User: How can a nanobody grip a patch where greasy side chains lie among acidic groups and exposed backbone, all of which must shed water to meet a partner? My target is sarcosine oxidase from Oceanospirillaceae.

Target: MTQSTESLQPDNGQFWAEAALSRSACYRRTAVAQPMLAAGGQQLPERFDPQDVERAKKAGVLDLSGLLRAGYRGAGTPELLGNAGLPIPARPNLAAAGADGDWVLRLSNTEYWLLGSLTNRGETLAKLPGLDACDSGCLDATPDACYPLFCMDSHGWLMLTGEHVSDVMAKLCGVDLREEAFPLGSIAQTSLARINGIIVHQEINGLTAYSILCDNASTDYLWTALIDAVQEFDGGPVGLASVVG

Starting nanobody: EVQLVESGGGVVQPGGSLRLSCAASGFSIRLNTMYWYRQAAGIERELIASINVFGETYYVKSVKGRFTISRDNSENTMYLQMNSLRAEDTGLYYCAKPPFVKRGDVIVPDPNRPYWGQGTLVTVSS

Modelled complex:
């Protein structure tokens, strides 16, 4: 209602299209945070308030949707990943961390998703072949080809951190996600909070972290469900600086 | 099946030039780090040049500035342009790629046991 009187924008239609492409599905929830930039120029929440660090240790909710992701499908994908210096998980539903902090998720025999490093904010991942939409170099017609997937267009990325991660997940997910049943590097492709998600057990700087990837249309709802679920553990929203410094 | 076929070797005088070719089949050179090795008589094969999936090149000191590695992804072929050839460049030249091996819950390339071609002979003599 009030935006037209304060705007100096020359073309609202083009501005909204550009803003939508650069903003998280949860932007209205995280816009109060101090921002920082990822390698692709998208914004990430850096810090909400001084209590971020303590919340992250207990039960932090972090919006990583602005951080680069990539995906590839095809029998040639392991060759690309391995020759690029990234780990190749040996079977579906395993994930592995590379030396620079990028994670490779194996979702099926031929489908791999890559999560950009929190510490270099996606810089290493941005260099991979085939991430440019105009570059069809990985789209060979052979049966062993490697095809890029555009995971940033389809999915949001939230992360739950801290000592109470499995307790929080027990409130939202019917699958046993405790450490004993869901060790580091495990993937569960299942329902949580009544939506479909990809759940990955990670560790960031010694802190337990579960990434959750879900359809963009569901990501704002998932944020609110996670924020509600962490309340009993003195949890809440956190920025990226609370996890990586 | 992975196949590598080297060609372009021959006899050349010191200071001359040759261009070697490595035709690949059964895999895409665009998705692989590719290597050139050479082997003089009575000596182990030595790595002399490589090109990675990012297009970055590496050369050992003895050939740097004289040899240039390149590739043509549409022809699935790698090249080694050799200029200012010396007698010590005489040998059998191989192209190579690493195989992949399982190491616990991950698969990694193994540069110690490459797939090899048959080699192409380069003789530099007066």
């Amino acid at each position: 209602m009030t935006q037209s009187t304060e705007s100096l924008q020359p073309d609202n239609g083009q501005f909204w299209a550009e803003a939508a492409l650069s903003r998280s599905a949860c932007y209205r929830r995280t816009a109060v945070a101090q921002p920082m930039l990822a390698a692709g120029g998208q914004q990430l929440p850096e810090r909400f308030d001084p209590q971020d660090v303590e919340r992250a240790k207990k039960a932090g909710v972090l919006d990583l949707s602005g951080l680069l992701r990539a995906g590839y499908r095809g029998a040639g994908t392991p060759e690309l990943l391995g020759n690029a210096g990234l780990p190749i998980p040996a079977r579906p539903n395993l994930a592995a961390a590379g030396a620079d902090g990028d994670w490779v998720l194996r979702l099926s025999n031929t489908e791999y998703w890559l999560l950009g490093s929190l510490t270099n904010r996606g810089e290493t991942l941005a260099k991979l072949p085939g991430l440019d939409a105009c570059d069809s170099g990985c789209l060979d017609a052979t049966p062993d080809a490697c095809y890029p997937l555009f995971c940033m267009d389809s999915h949001g990325w939230l992360m739950l951190t801290g000592e109470h991660v499995s307790d929080v997940m027990a409130k939202l997910c019917g699958v046993d996600l405790r450490e004993e049943a869901f060790p580091l590097g495990s993937i569960a492709q299942t329902s949580l909070a009544r939506i479909n998600g990809i759940i990955v057990h990670q560790e960031i700087n010694g802190l337990t972290a579960y990434s959750i990837l879900c359809d963009n249309a569901s990501t704002d709802y998932l944020w609110t469900a996670l924020i509600d679920a962490v309340q009993e553990f003195d949890g809440g929203p956190v920025g990226l600086a609370s996890v990586v410094g | 099946e992975v196949q590598l076929v080297e060609s372009g070797g021959g006899v050349v005088q010191p200071g001359g030039s040759l261009r070697l070719s490595c035709a690949a089949s059964g895999f895409s050179i665009r998705l692989n780090t590719m290597y050139w090795y050479r082997q003089a008589a009575g000596i182990e094969r030595e790595l002399i040049a490589s090109i990675n999936v990012f297009g970055e090149t590496y050369y050992v000191k003895s050939v740097k500035g004289r040899f240039t590695i390149s590739r043509d992804n549409s022809e699935n072929t790698m090249y080694l342009q050799m200029n200012s050839l010396r007698a010590e460049d005489t040998g059998l030249y191989y192209c190579a790629k690493p195989p992949f091996v399982k190491r616990g819950d991950v698969i990694v390339p193994d540069p110690n046991r490459p797939y090899w071609g048959q080699g192409t002979l380069v003789t530099v003599s007066s």

Advisor: It has to cover the nonpolar surface while offering partners to the polar groups it buries. All structures and binding changes here come from computer predictions, with no laboratory measurement. Numbering runs sequentially along each chain, without an antibody scheme.

Initially, the nanobody's CDR1 loop lies against the target helix bearing E79, L80 and N83. CDR2 sits between target A84 and P129, and CDR3 runs from that helix toward target I88 and A90.

User: Take that as the current lead. What happens with L to V at position 31 and P to N at position 109 of the nanobody?

Advisor: Binder L31 nestles among target G76, L80 and C146, its backbone hydrogen bonding to N83, while binder P109 rests on target G82. The mutant is predicted to bind far worse and has no reliable placement. Shorter reach or a loosened CDR3 could be responsible.

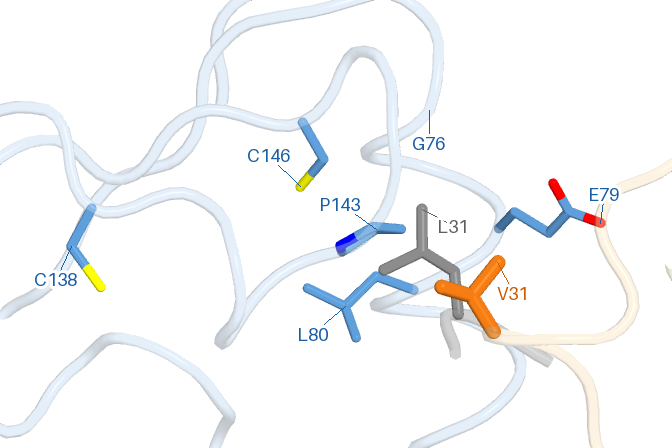
L to V at position 31 near target G76, L80 and C146, with the old side chain gray, the new one orange and target residues blue. Here and below, any dashes link polar atoms that lie close in one sampled model; the text follows the consensus of the predictions, so the two can differ.

User: What about F to R at position 100 with I to E at position 107?

Advisor: In CDR3, F100 touches target E79, G82 and I88, while I107 covers target I88 and A90 and pairs backbones with I88. The calculation strongly disfavors this mutant, leaving its position uncertain. Putting charges where nonpolar side chains fit is plausibly costly.

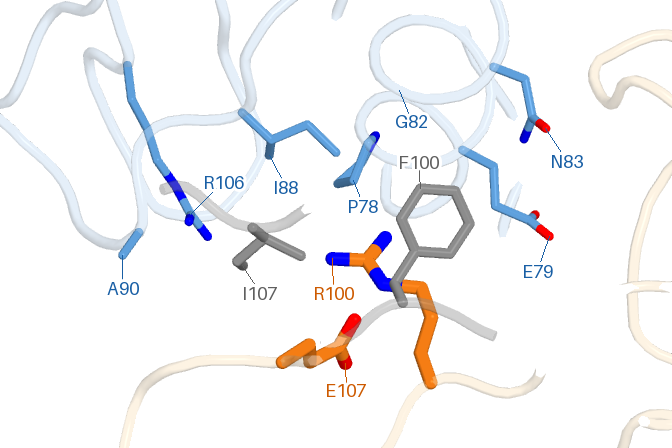
Replacements R100 and E107, overlaid on the earlier pose, near target E79, I88 and A90.

User: And V to L at position 53 with D to I at position 105?

Advisor: V53 in CDR2 meets target N83 and A84. D105 in CDR3 touches target L94 and shares a backbone hydrogen bond with A90. The pair is predicted to diminish binding sharply, and no dependable structure shows which replacement is responsible.

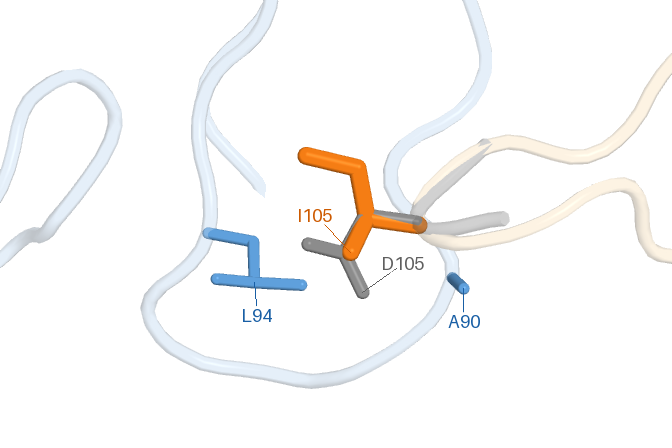
D to I at position 105, beside target A90 and L94.

User: How about P to G at position 98 and F to L at position 100?

Advisor: Binder P98 only grazes target N83, whereas F100 lies against target E79, G82 and I88. Predicted binding is much worse, with no trustworthy arrangement. Trading rigid proline for flexible glycine may unsettle CDR3, but the two effects are not separated.

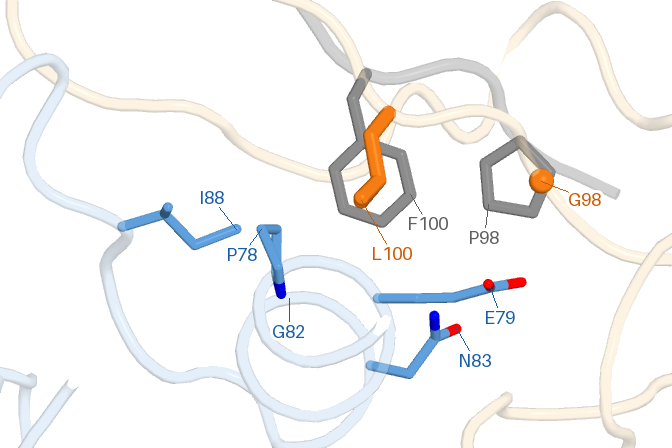
Replacements G98 and L100, near target E79, G82, N83 and I88.

User: What does V to I at position 53 do alone?

Advisor: The valine contacts target N83 and A84. Predicted binding is essentially unchanged, so the current lead stays. Isoleucine keeps both contacts, suggesting room for its extra carbon, although binder F54 loses touch with target P129.

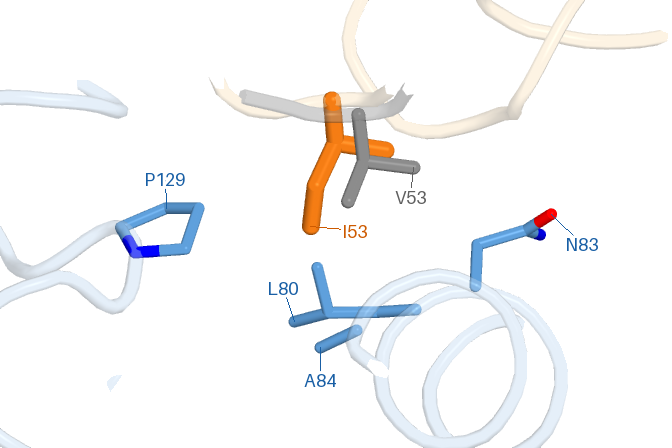
V to I at position 53, among target L80, N83, A84 and P129.

User: And F to M at position 54?

Advisor: This CDR2 ring spans target A84, K127, L128 and P129. The mutant is predicted to bind worse. Methionine keeps only A84 and K127, and although binder T33 gains a hydrogen bond to the target N83 backbone, a thin chain probably covers this surface less well.

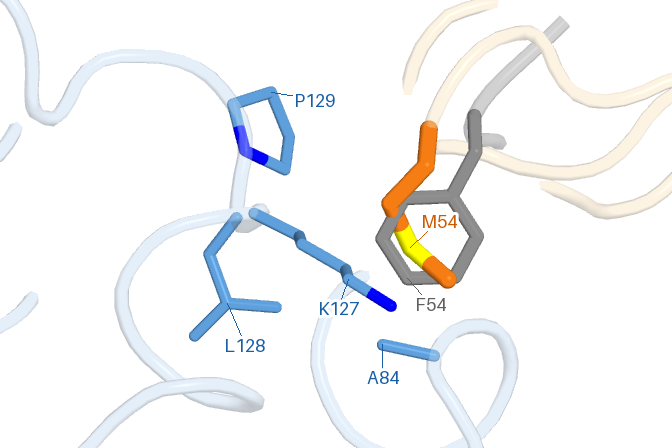
F to M at position 54, with target A84, K127, L128 and P129.

User: What about G to L at position 104?

Advisor: This CDR3 glycine just brushes target A90. Leucine is heavily disfavored by the calculation, which finds no convincing complex. Contacts do not explain this; perhaps the loop needs a backbone shape that glycine adopts more easily.

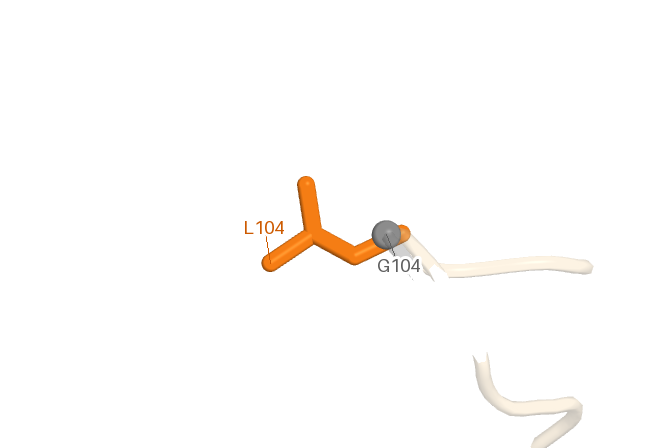
G to L at position 104, with no target residue close enough to draw.

User: Suppose we make S to T at position 28 and F to L at position 100?

Advisor: S28 in CDR1 has no lasting partner, and F100 contacts target E79, G82 and I88. Together the replacements are predicted to boost binding greatly, and both enter the current lead.

Binder T28 hydrogen bonds to target D144, and L100 settles on target P78 and E79. Elsewhere in CDR1, R30 reaches target P129, N32 leans on target E79 instead of N83, and the L31 backbone switches its hydrogen bond from target N83 to L80. The loops may simply seat better, though neither replacement earns sole credit. Leucine's presence here also casts suspicion on G98 in the earlier pairing.

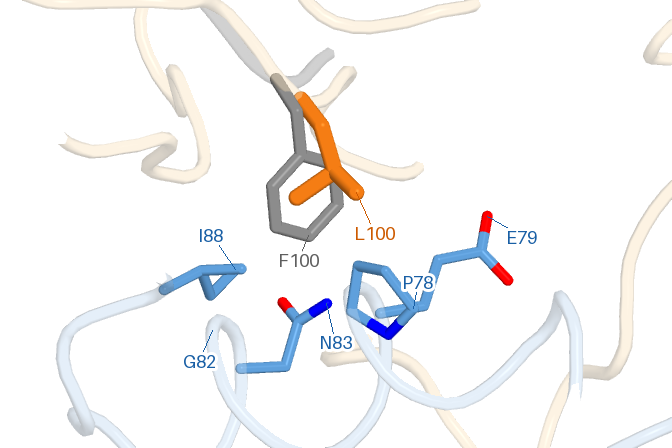
F to L at position 100, near target P78, E79, G82 and I88.

User: What follows from T to S at position 28 with R to S at position 30?

Advisor: Binder T28 bonds to target D144, and R30 touches target P129. The calculation is about neutral, and the current lead stands. Both serines make only faint contact, S28 around target D144 and S30 at target L139. This hints that L100 matters more than T28 in the preceding gain.

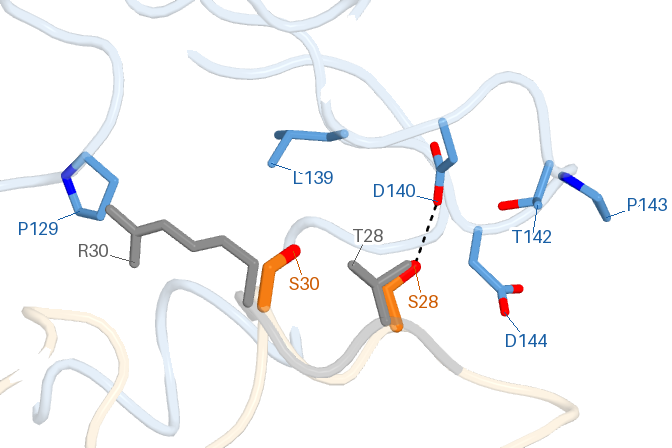
Replacements S28 and S30, near target P129, L139, T142 and D144.

User: And F to W at position 27 with R to S at position 30?

Advisor: F27 in CDR1 skims target E79 and D144, while R30 meets target P129. This mutant is predicted to bind worse. Tryptophan still makes only glancing contact, and serine brushes target G137 and C138. Since S30 is tolerated in the previous mutant, the larger ring is the likelier cause, though it is not tested alone.

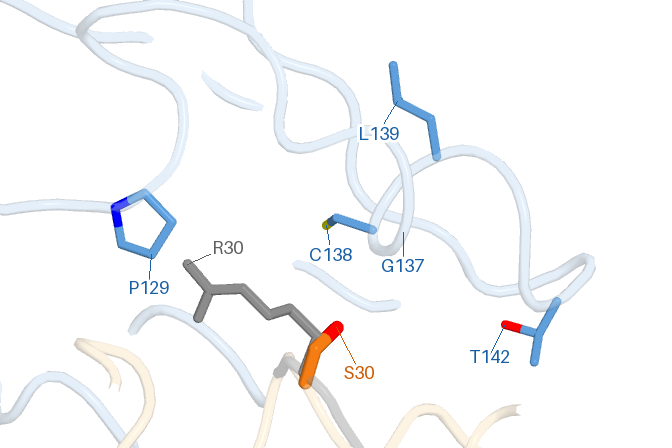
R to S at position 30, near target P129, G137 and C138.

User: How about L to K at position 31 and F to W at position 54?

Advisor: Binder L31 sits among target G76, L80 and C146, and F54 against target A84, K127 and L128. The replacements are predicted to diminish binding severely, leaving no reliable geometry. A buried charge or an oversized ring could each explain it.

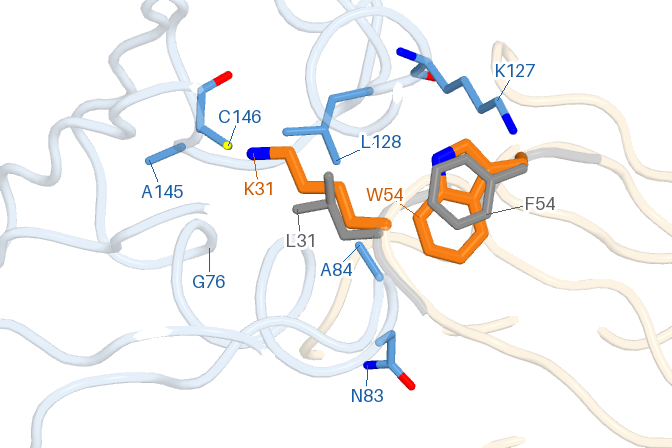
Replacements K31 and W54, overlaid on the earlier pose, near target G76, A84, L128 and C146.

User: What does T to Y at position 28 do?

Advisor: Threonine offers a hydrogen bond to target D144. Tyrosine is favored by the calculation and joins L100 in the current lead. It still bonds to D144 and also lies against target T142 and A145, so the ring probably adds useful coverage. Binder R30 now touches target C138 and bonds to its backbone, and V53 reaches target P129, while F54 leaves target K127.

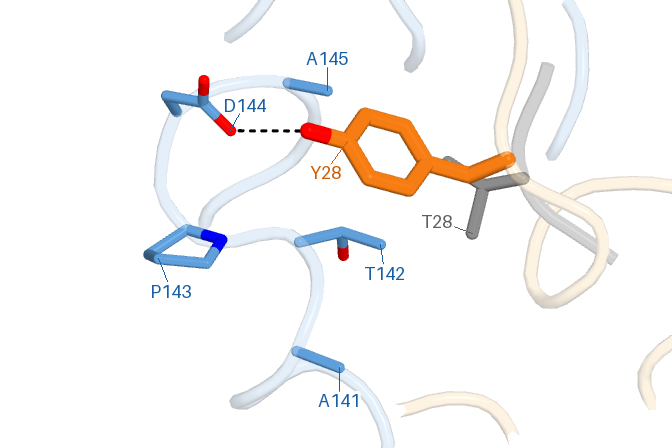
T to Y at position 28, beside target T142, D144 and A145.

User: And Y to S at position 28?

Advisor: Tyrosine engages target T142, D144 and A145. With serine, the nanobody is predicted to bind worse. S28 hydrogen bonds to target T142, but the ring's contacts vanish, as does the bond from binder R30 to target C138. A hydroxyl alone apparently cannot match tyrosine.

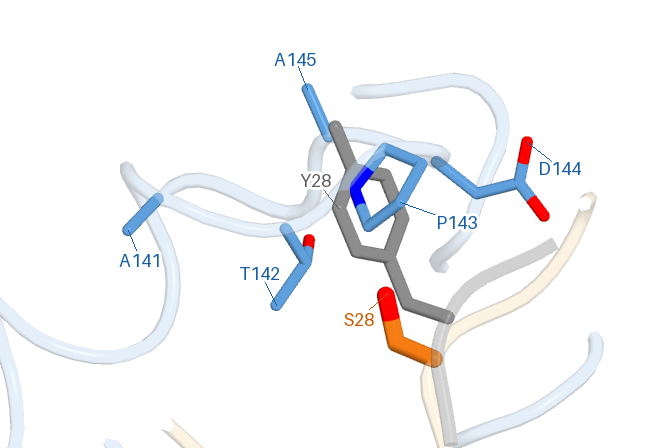
Y to S at position 28, beside target T142, D144 and A145.

User: What about F to L at position 54?

Advisor: The ring now covers target A84, L128 and P129. Leucine is predicted to diminish binding greatly. It touches only target K127 and P129, and other contacts go too: binder Y28 with target T142, binder V53 with target P129, and the salt bridge from binder R30 to target D135. As with methionine, greasiness seems insufficient without the ring's shape.

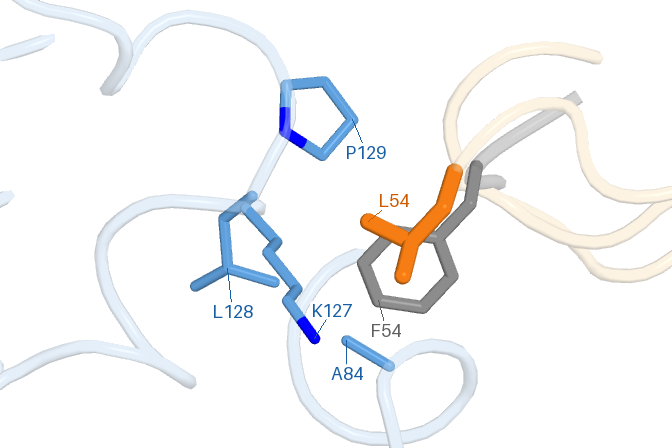
F to L at position 54, with target A84, K127, L128 and P129.

User: How do V to I at position 53 and V to R at position 108 fare?

Advisor: Binder V53 now contacts target L80, N83, A84 and P129, while V108 in CDR3 has no consistent partner. The calculation disfavors the mutant. Isoleucine keeps only N83 and A84, and arginine finds no stable contact. Binder R30 loses its bonds to target D135 and C138, and the L31 backbone returns to target N83. Isoleucine, tolerated earlier, may fit this closer seating less well, but arginine could also contribute.

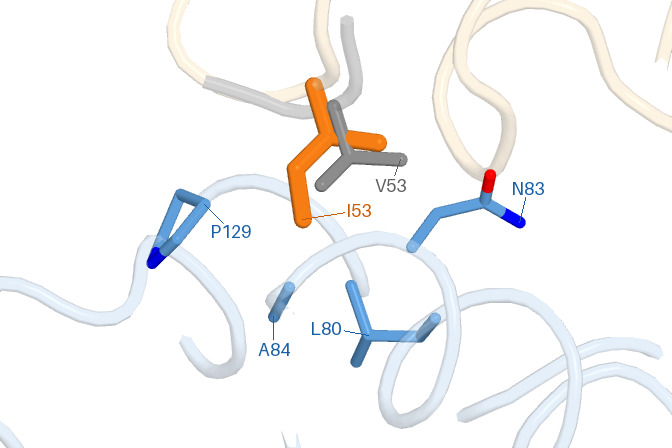
V to I at position 53, among target L80, N83, A84 and P129.

User: And V to Y at position 108?

Advisor: The valine makes no persistent target contact. Predicted binding stays about level, so the current lead is kept. Binder K102 picks up target A90, but tyrosine itself finds no partner, probably explaining the indifference.

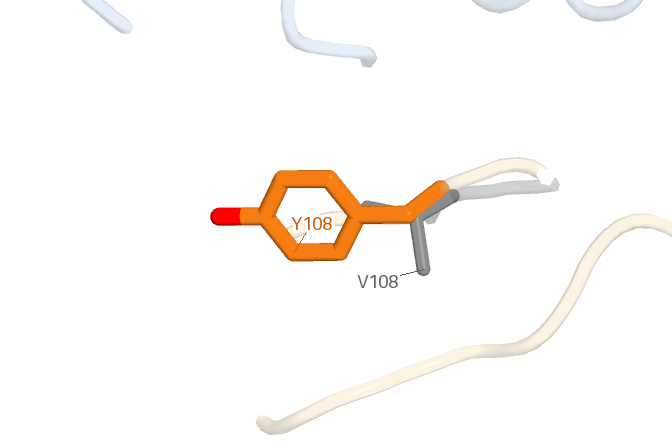
V to Y at position 108, with no target residue close enough to draw.

User: What about L to K at position 31 with P to N at position 98?

Advisor: Binder L31 fits against target G76, L80 and C146 and pairs backbones with L80; P98 lightly touches target N83. The mutant is predicted to bind far worse, with no credible docking. Charge in a nonpolar niche or lost loop rigidity may be the cause.

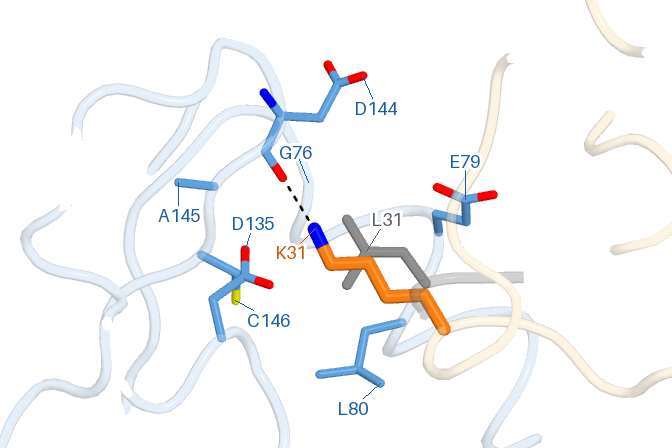
L to K at position 31, near target G76, L80 and C146.

User: Which design comes out best overall?

Advisor: The one carrying S to Y at position 28 and F to L at position 100. It is predicted to bind far better than the starting nanobody, with a confidently modelled interface.

Its sequence: EVQLVESGGGVVQPGGSLRLSCAASGFYIRLNTMYWYRQAAGIERELIASINVFGETYYVKSVKGRFTISRDNSENTMYLQMNSLRAEDTGLYYCAKPPLVKRGDVIVPDPNRPYWGQGTLVTVSS

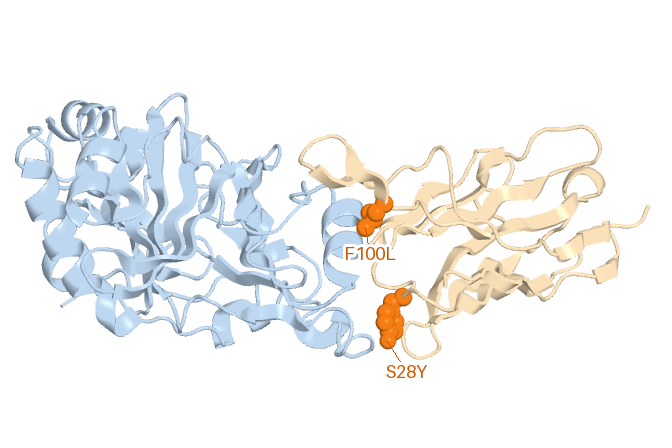
The whole final complex, with the target pale blue, the binder pale orange and side chains that differ from the start as orange spheres.

User: So what does this target want from a binder?

Advisor: The predictions favor closely fitted nonpolar side chains surrounded by polar links. The clearest preferences are tyrosine at binder position 28, covering target T142 and A145 while bonding to D144, and phenylalanine at 54, over target A84, L128 and P129. The favored design also sets aliphatic L31, V53 and L100 against the target helix.

Around them, binder R30 and K97 form salt bridges with target D135 and E79, respectively, and binder N32 and T33 hydrogen bond to target N83. Binder D105 and I107 pair backbones with target A90 and I88. Position 108 offers no evident gain.

The predictions argue against losing the ring at 28 or 54, or putting a bulky residue in place of G104. With less certainty, because those replacements come in pairs, they also discourage charges at 31, 100 and 107 and removal of the prolines at 98 and 109.